# Side-chain requirements of a nanobody directed at a DUF952 protein

The nanobody covers a two-part surface on its target, a DUF952 domain-containing protein from Xanthomonadales: a helix bearing both charged and hydrophobic side chains, and an adjoining patch of largely nonpolar strands with a short loop. All structures and effects on binding are computed, and none is measured.

Target sequence: MITSSGPRPAHIFHFADATQWAEQRLCGEYAPPGWEREGFIHCATAEQIPGVAQRHLQGRTNLLRLTLAAADLGDCLRYDWSEASGDWYPHVYSPIPVSAVCAAEIFLPEQGSVA

Starting nanobody: QVQLVETGGGLVQPGGSLKLSCAASGSISSLNLVGWYRQAPGKQRELVATMLGDQPLISEDSVKGRFTISRDNAKNTVYLQMNSLKPEDTAVYYCNALRLGPPEEDYWGQGTQVTVSS

Predicted structure:
């Protein structure tokens, strides 16, 4: 049995390619290309953003940070243990409904912040 | 609060050019995704090109090198220059401007018809 621990934050974050988000939002949901290989979409809590940006986002120039309302993701939102990081990471086991996206902000990974 | 009006559509022969304009009723400098979509008969509306801030992003390989997006914030206007037009470019072209924050604001124009036919 896999369980997550602790209170879950009301908002979590996903880093999307801006063209992909702009294309897919008209269909009512979004998923990064190739997400089916893992079966889930990678997200982060606010506290996890600096580490994610440092390890995975450097050099990217067309990113949107999507702010997701956790309540709108239901049972598709799960926290999975990362042995490498020693922490629980939010994963979404379906395409993200556009209705769950509260904000989409240009993200600057070298600065670790929104523009 | 912002109204968008597209102009510049029309009938053109294959190989021709058109320049679409989207005039906004107010400032669009704070709108982070501003761009063009198109919808052909019986098809879903699809992204053609957008500006992420000042960065042009072209979505379809079939228009790459033929279409150029630009914006003039002083005139509150977004442009789509379309060259080497083909019959498959026939569609209604819609301007979209989006503010990417709380609150999200998503503005659409009424569209302009582009018809490429001999």
């Amino acid at each position: 049995m896999i369980t997550s621990s602790g209170p879950r934050p009301a908002h979590i974050f996903h880093f999307a390619d801006a063209t992909q988000w702009a294309e897919q939002r008209l269909c009512g949901e979004y998923a990064p290309p190739g997400w089916e290989r893992e079966g889930f979409i990678h997200c982060a809590t606010a506290e996890q953003i600096p580490g994610v940006a440092q390890r995975h986002l450097q050099g990217r120039t067309n990113l949107l940070r999507l702010t997701l309302a956790a309540a709108d993701l239901g049972d598709c939102l799960r926290y999975d243990w990362s042995e490498a990081s020693g922490d629980w990471y939010p994963h979404v086991y379906s395409p993200i409904p556009v209705s769950a996206v509260c904000a989409a902000e240009i993200f600057l990974p070298e600065q670790g912040s929104v523009a | 609060q912002v109204q968008l009006v597209e102009t510049g559509g029309g009938l053109v022969q294959p190989g021709g050019s058109l320049k679409l304009s989207c005039a906004a009723s107010g400032s669009i400098s704070s709108l982070n995704l501003v761009g063009w979509y198109r919808q052909a008969p019986g098809k879903q509306r699809e992204l053609v090109a957008t500006m992420l801030g000042d960065q042009p992003l072209i979505s379809e390989d079939s228009v790459k090198g033929r279409f150029t997006i630009s914006r003039d914030n002083a005139k509150n206007t977004v442009y789509l220059q379309m060259n080497s037009l083909k019959p498959e470019d026939t569609a209604v072209y819609y301007c979209n401007a989006l503010r990417l924050g709380p609150p999200e604001e998503d503005y659409w124009g009424q569209g302009t018809q582009v018809t490429v036919s001999s």

In the starting model, binder framework residues Tyr37, Arg45 and Trp108 gather around Leu26 of the target helix, while binder Asn96 and Asp106 in CDR3 engage target Arg25. Binder Leu52 in CDR2 reaches both helix and strands, and binder Leu100 forms a backbone hydrogen bond with target Ala104. This design is the first baseline. Each variant edits the current baseline and replaces it only if predicted to be better.

1. Leu52→Lys is predicted to be severely damaging. The leucine lies against target Ala18, Asn62, Leu64 and Ile106, whereas the lysine variant cannot be placed reliably. A charge is probably costly in this mostly nonpolar site.

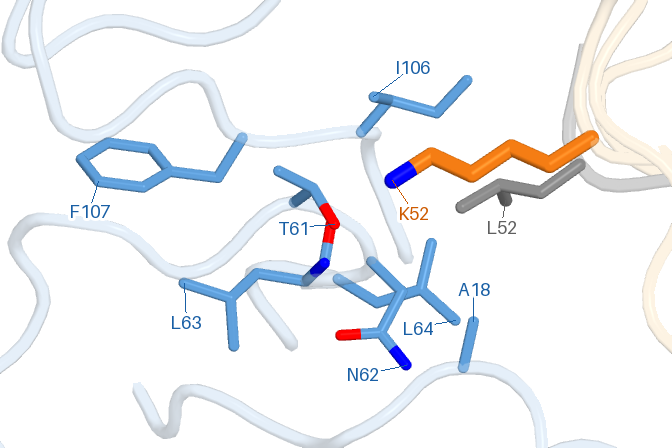
Leu52→Lys overlaid on the earlier pose, with the old side chain gray, the new one orange and target residues, including Ala18, Leu64 and Ile106, blue. Only one of the repeated predictions is pictured each time, with dashes for its possible hydrogen bonds; the text follows the consensus of the predictions, so the two can differ.

2. With Leu33→Val in CDR1, the modelled interface deteriorates. Leucine only grazes target Trp21 and Leu64. Valine sits more firmly against Trp21, but the binder shifts, gaining CDR2 contacts while losing others, including framework packing on target Ala22 and Leu26. The shift may cost more than the local fit returns.

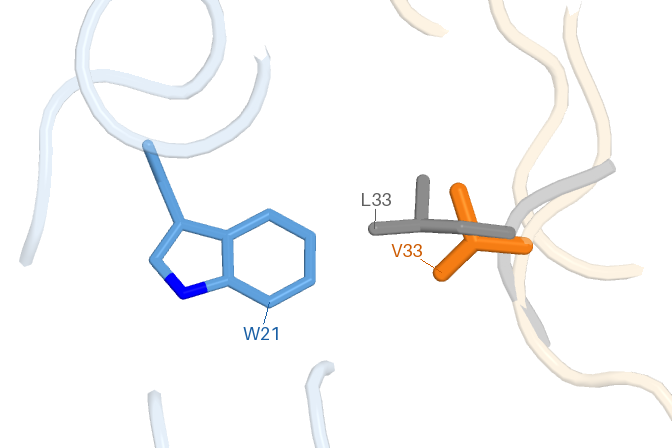
Leu33→Val beside target Trp21, with the old binder overlaid on the new pose.

3. Asp106→Glu is predicted to be damaging. Both acids form a salt bridge with target Arg25, but binder Asn96 loses its hydrogen bond to that arginine. The extra methylene may disturb their shared geometry, a cost that new contacts with the target strands do not appear to offset.

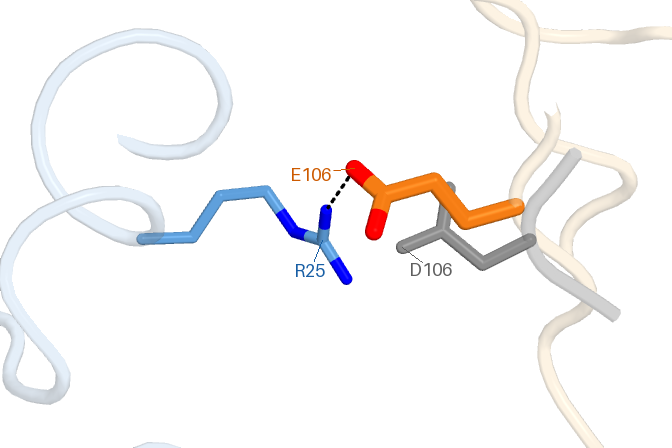
Asp106→Glu beside target Arg25.

4. Combining Leu33→Phe, Ser59→Phe and Gly101→Tyr makes the modelled interface deteriorate sharply. The original residues, one in each CDR, only brush the target, and the variant has no dependable pose. There may be too little room for the aromatic rings, although no single edit can be blamed.

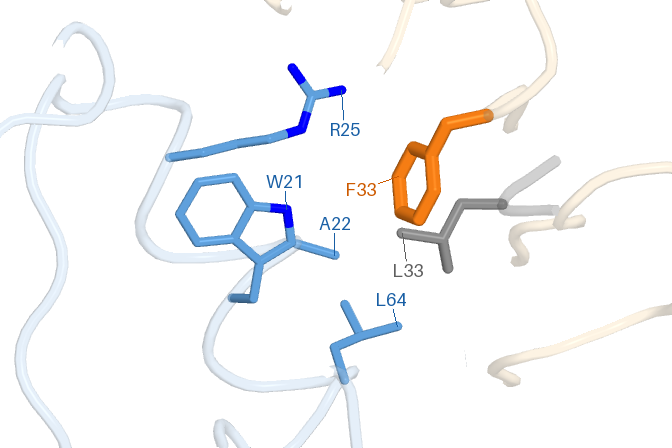
Leu33→Phe among target Trp21, Ala22, Arg25 and Leu64.

5. Leu52→Met, Leu98→Arg and Gly101→Pro are together predicted to be highly damaging. No convincing complex emerges. Binder Leu98 lies near target Trp21 and Arg25, so an arginine there could be repelled, but altered packing at position 52 or a stiffened CDR3 could equally contribute.

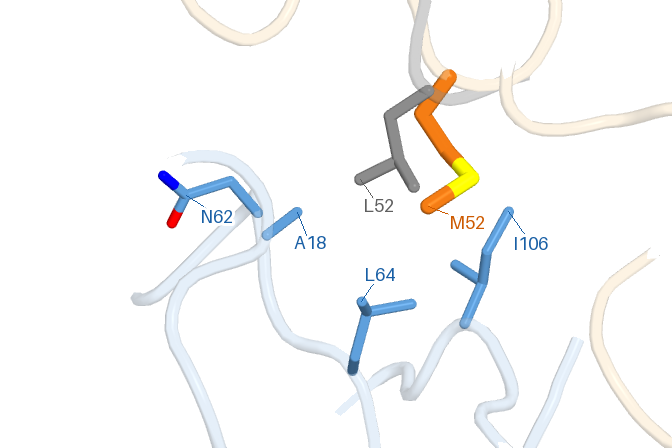
Leu52→Met overlaid on the earlier pose, near target Ala18, Asn62, Leu64 and Ile106.

6. The modelled interface deteriorates with Leu52→Ala. Of the leucine's target partners, alanine keeps only Ile106, and the pose shifts, bringing binder Glu46 near the like charge of target Glu23. A methyl group seems too short to span helix and strands.

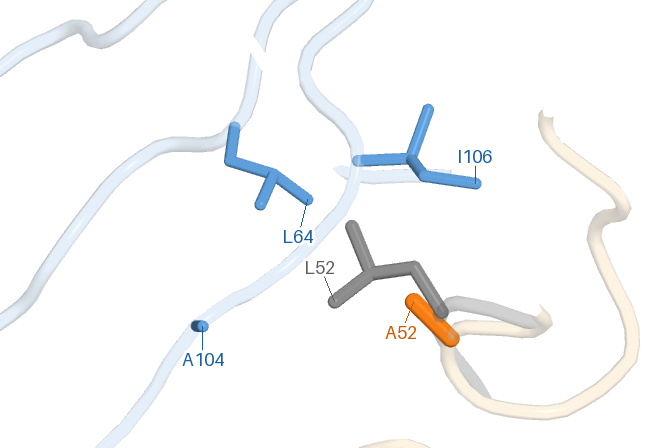
Leu52→Ala near target Leu64, Ala104 and Ile106, with the old binder overlaid on the new pose.

7. The set Leu52→Arg, Asn96→Lys and Glu104→Asp is predicted to be severely damaging. The binder's placement becomes uncertain. Its Glu104 has no stable contact to lose, whereas the other edits put positive charges at the nonpolar patch and beside target Arg25, both plausibly unfavorable.

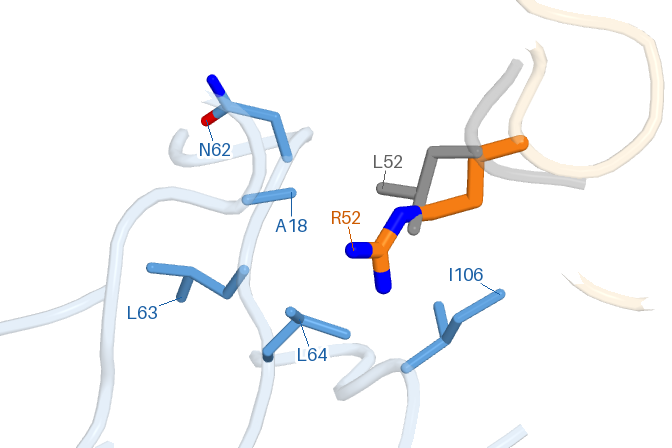
Leu52→Arg overlaid on the earlier pose, near target Ala18, Leu64 and Ile106.

8. With Leu31→Phe in CDR1, the modelled interface improves, and this variant becomes the baseline. Neither side chain makes lasting contact with the target. Elsewhere, binder Leu57 settles against target Ala18 and binder Asn32 loosens from target Ile106. The effect may be indirect, and the contacts do not clearly explain it.

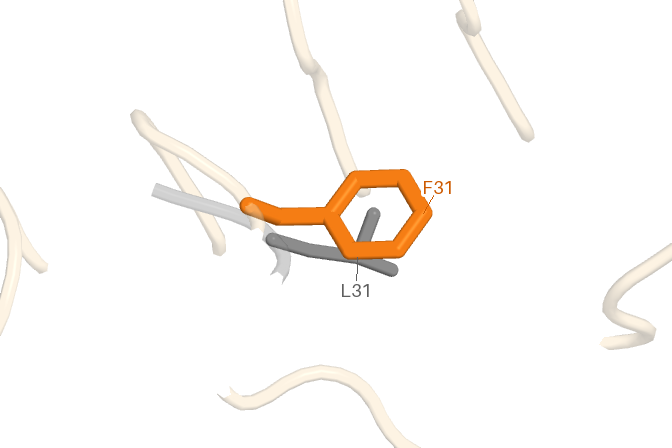
Leu31→Phe, with no target residue close enough to draw.

9. Leu33→Ile, Ser59→Thr and Gly101→Met cause a steep deterioration of the modelled interface. In the baseline, binder Ser59 hydrogen-bonds to target Glu23, while the other two residues touch the target lightly. The variant yields no reliable pose, leaving the cause unresolved.

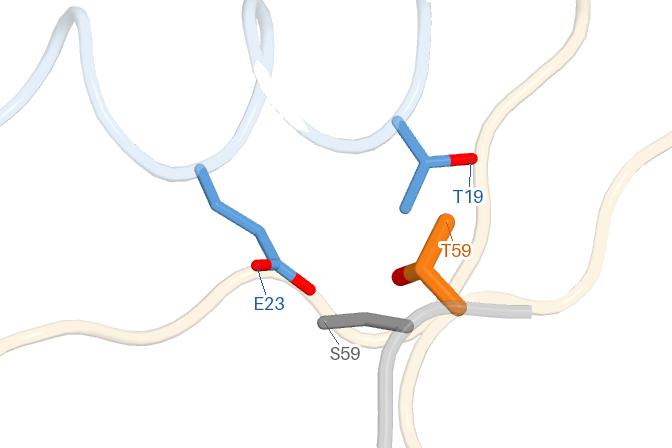
Ser59→Thr beside target Thr19 and Glu23.

10. Asp106→Val is predicted to be damaging. The salt bridge to target Arg25 gives way to a glancing contact, and binder Tyr37 loses a hydrogen bond that it makes to the same arginine in the baseline. Taken with the glutamate variant, this suggests that both charge and length matter here.

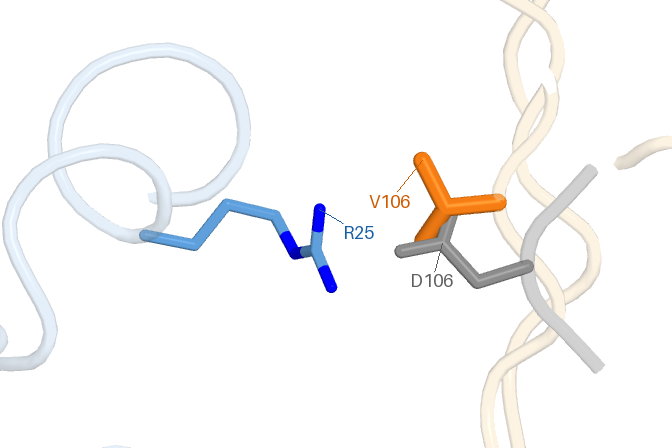
Asp106→Val beside target Arg25.

11. After Asn96→Gln, the modelled interface deteriorates greatly. Asparagine hydrogen-bonds to target Arg25, but glutamine scarcely meets it, and the bond from binder Tyr37 to that arginine also disappears. Since the amide is retained, the added length is the likely problem.

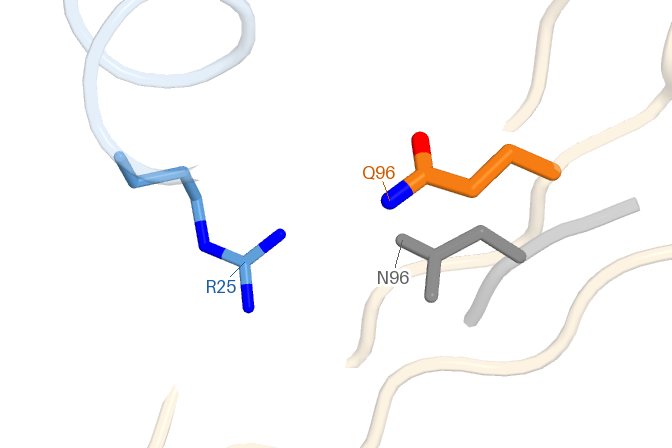
Asn96→Gln beside target Arg25.

12. Asn32→Gly, Ser59→Phe and Leu100→Tyr are jointly predicted to be very damaging. Phenylalanine cannot reproduce the serine's hydrogen bond to target Glu23, and tyrosine adds bulk where leucine fits against target Trp21, Ala103 and Ala104. Either could matter, as could the glycine, but there is no trustworthy pose to inspect.

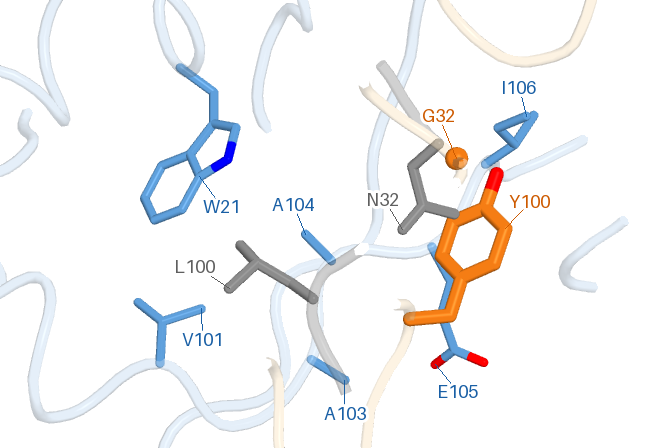
Leu100→Tyr and Asn32→Gly near target Trp21, Ala103, Ala104 and Ile106.

13. Leu57→His in CDR2 makes the modelled interface deteriorate sharply. Leucine rests on target Ala18, whereas histidine lies against target Asn62 and hydrogen-bonds to it. Binder Tyr37 also loses its bond to target Arg25. The new polar contact appears to be poor compensation for these losses on the helix.

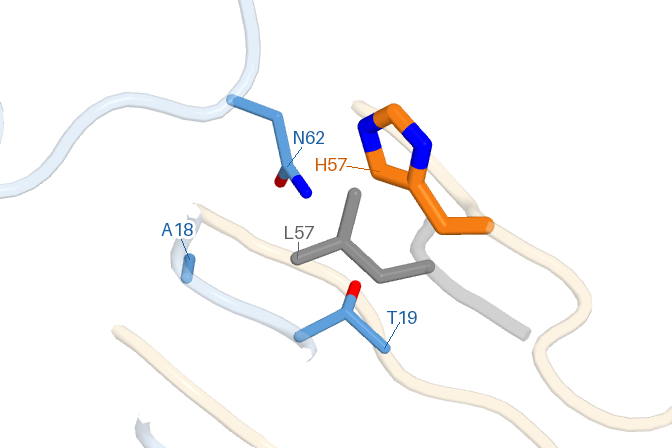
Leu57→His near target Ala18, Thr19 and Asn62.

14. Asn32→Asp, Ile58→Phe and Pro103→Thr are together predicted to be advantageous, and all enter the baseline. Binder Asp32 packs against target Ile106, which the asparagine only skims. Position 58 still grazes target Thr19, and position 103 still lacks a stable contact. Binder Gly101 gains a backbone hydrogen bond to target Ala104, although binder Leu52 and Ser59 lose contacts. The benefit cannot be assigned to one edit.

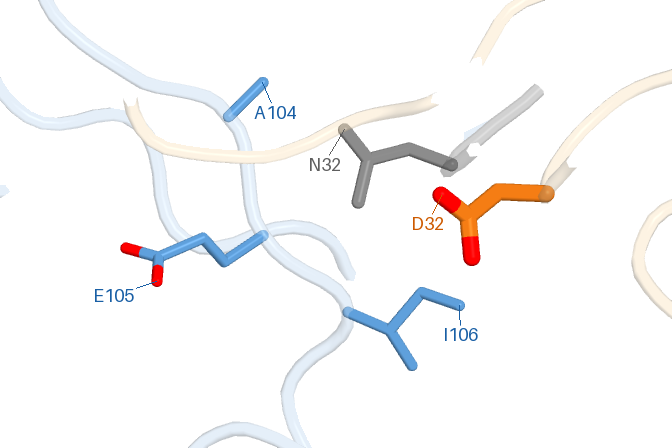
Asn32→Asp beside target Ala104, Glu105 and Ile106.

15. The modelled interface improves with Asp32→Pro, which is carried forward. Proline keeps the contact with target Ile106, and its uncharged ring plausibly suits that neighbor better while steadying CDR1. Binder Leu52 regains target Ala18 and Leu64, and binder Leu100 meets target Trp21, though the bond from binder Gly101 to target Ala104 is lost.

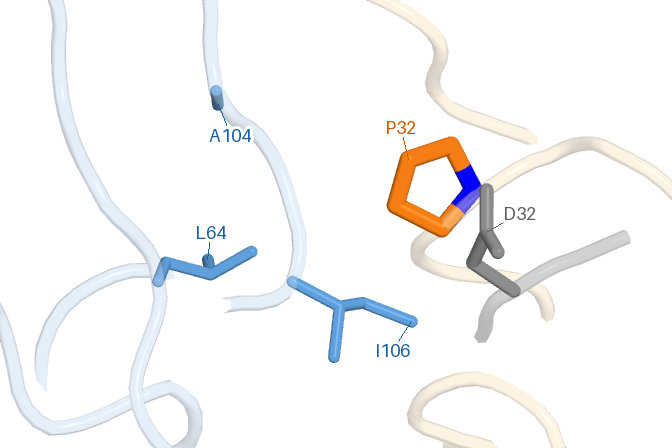
Asp32→Pro near target Leu64, Ala104 and Ile106.

16. Leu52→Pro, Leu100→Tyr and Asp106→Glu are predicted to be strongly damaging in combination. Proline gives up target Asn62 and Leu64. Tyrosine covers more of the strand but loses the backbone hydrogen bond to target Ala104, while glutamate keeps the salt bridge to target Arg25. Wider coverage apparently does not make up for the losses, though the edits' shares are unknown.

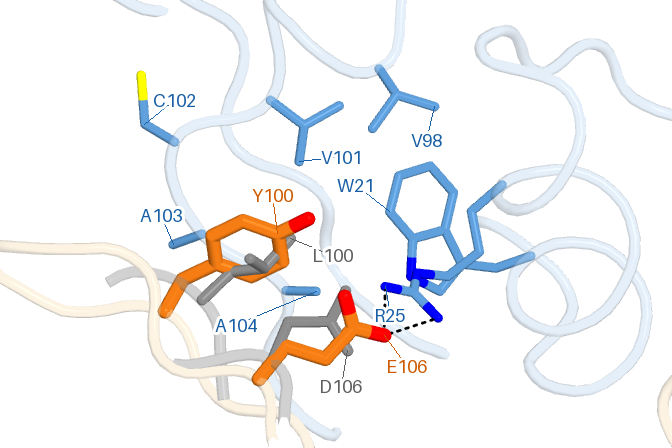
Leu100→Tyr and Asp106→Glu near target Trp21, Arg25 and Val101 to Ala104.

17. With Gln55→Ser, Asn96→Tyr and Asp106→Glu, the modelled interface deteriorates severely. No clear pose remains. Binder Gln55 only brushes target Thr61 and Asn62, so changing two partners of target Arg25 at once is the likelier explanation.

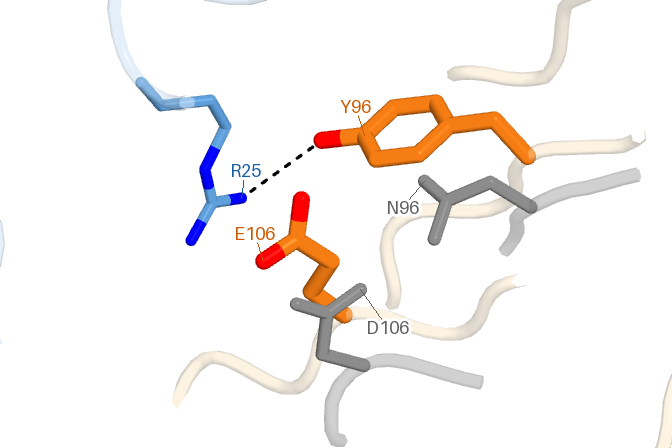
Asp106→Glu and Asn96→Tyr beside target Arg25.

18. Gly101→Val is predicted to be damaging. In the current baseline, this CDR3 glycine forms a backbone hydrogen bond with target Cys102. Valine hardly reaches that residue, and binder Leu100 loses its packing against target Trp21. Glycine's flexibility may let the loop lie close along the strand.

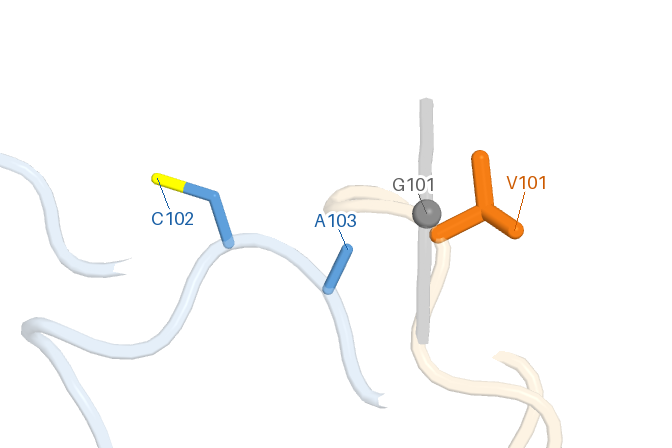
Gly101→Val beside target Cys102 and Ala103.

19. Leu52→Thr makes the modelled interface deteriorate. Like alanine, threonine retains only target Ile106, and binder Leu100 also loses its hold on target Trp21 and Ala104. The shorter, more polar side chain seems unable to fill the leucine's site.

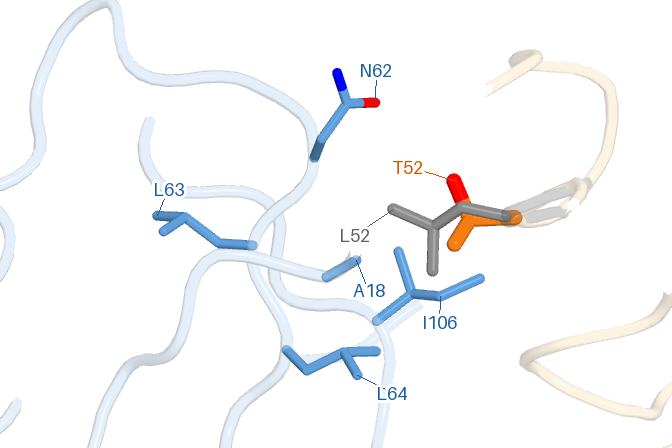
Leu52→Thr among target Ala18, Asn62, Leu64 and Ile106.

The best design is variant 15, which differs from the start by Leu31→Phe, Asn32→Pro, Ile58→Phe and Pro103→Thr. Its interface is modelled with confidence and is predicted to be far better than the original.

Final nanobody: QVQLVETGGGLVQPGGSLKLSCAASGSISSFPLVGWYRQAPGKQRELVATMLGDQPLFSEDSVKGRFTISRDNAKNTVYLQMNSLKPEDTAVYYCNALRLGPTEEDYWGQGTQVTVSS

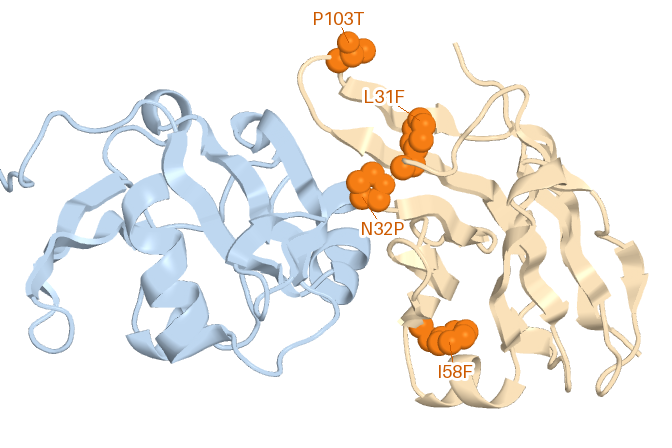
The final complex, with the target pale blue, the binder pale orange and side chains that differ from the start as orange spheres.

On the target helix, the predictions favor short polar partners for Arg25, namely asparagine at binder position 96 and aspartate at 106. Binder Tyr37, Arg45 and Trp108 surround target Leu26, and binder Leu47 covers target Ala22 and Glu23, although no edit tests these framework residues.

Toward the strands, the predictions favor nonpolar side chains of fitting size: leucine at binder position 52 to span target Ala18, Leu64 and Ile106, leucine at 57 against target Ala18, and proline at 32 against target Ile106. Binder Leu100 and Gly101 supply backbone hydrogen bonds to the target strand, though Leu100 is only ever edited in combination. Phenylalanine is favored at binder position 31 despite lacking a steady contact. The models argue against charging or shortening binder position 52, placing histidine at 57 or valine at 101, lengthening 96 or 106, and removing the charge at 106.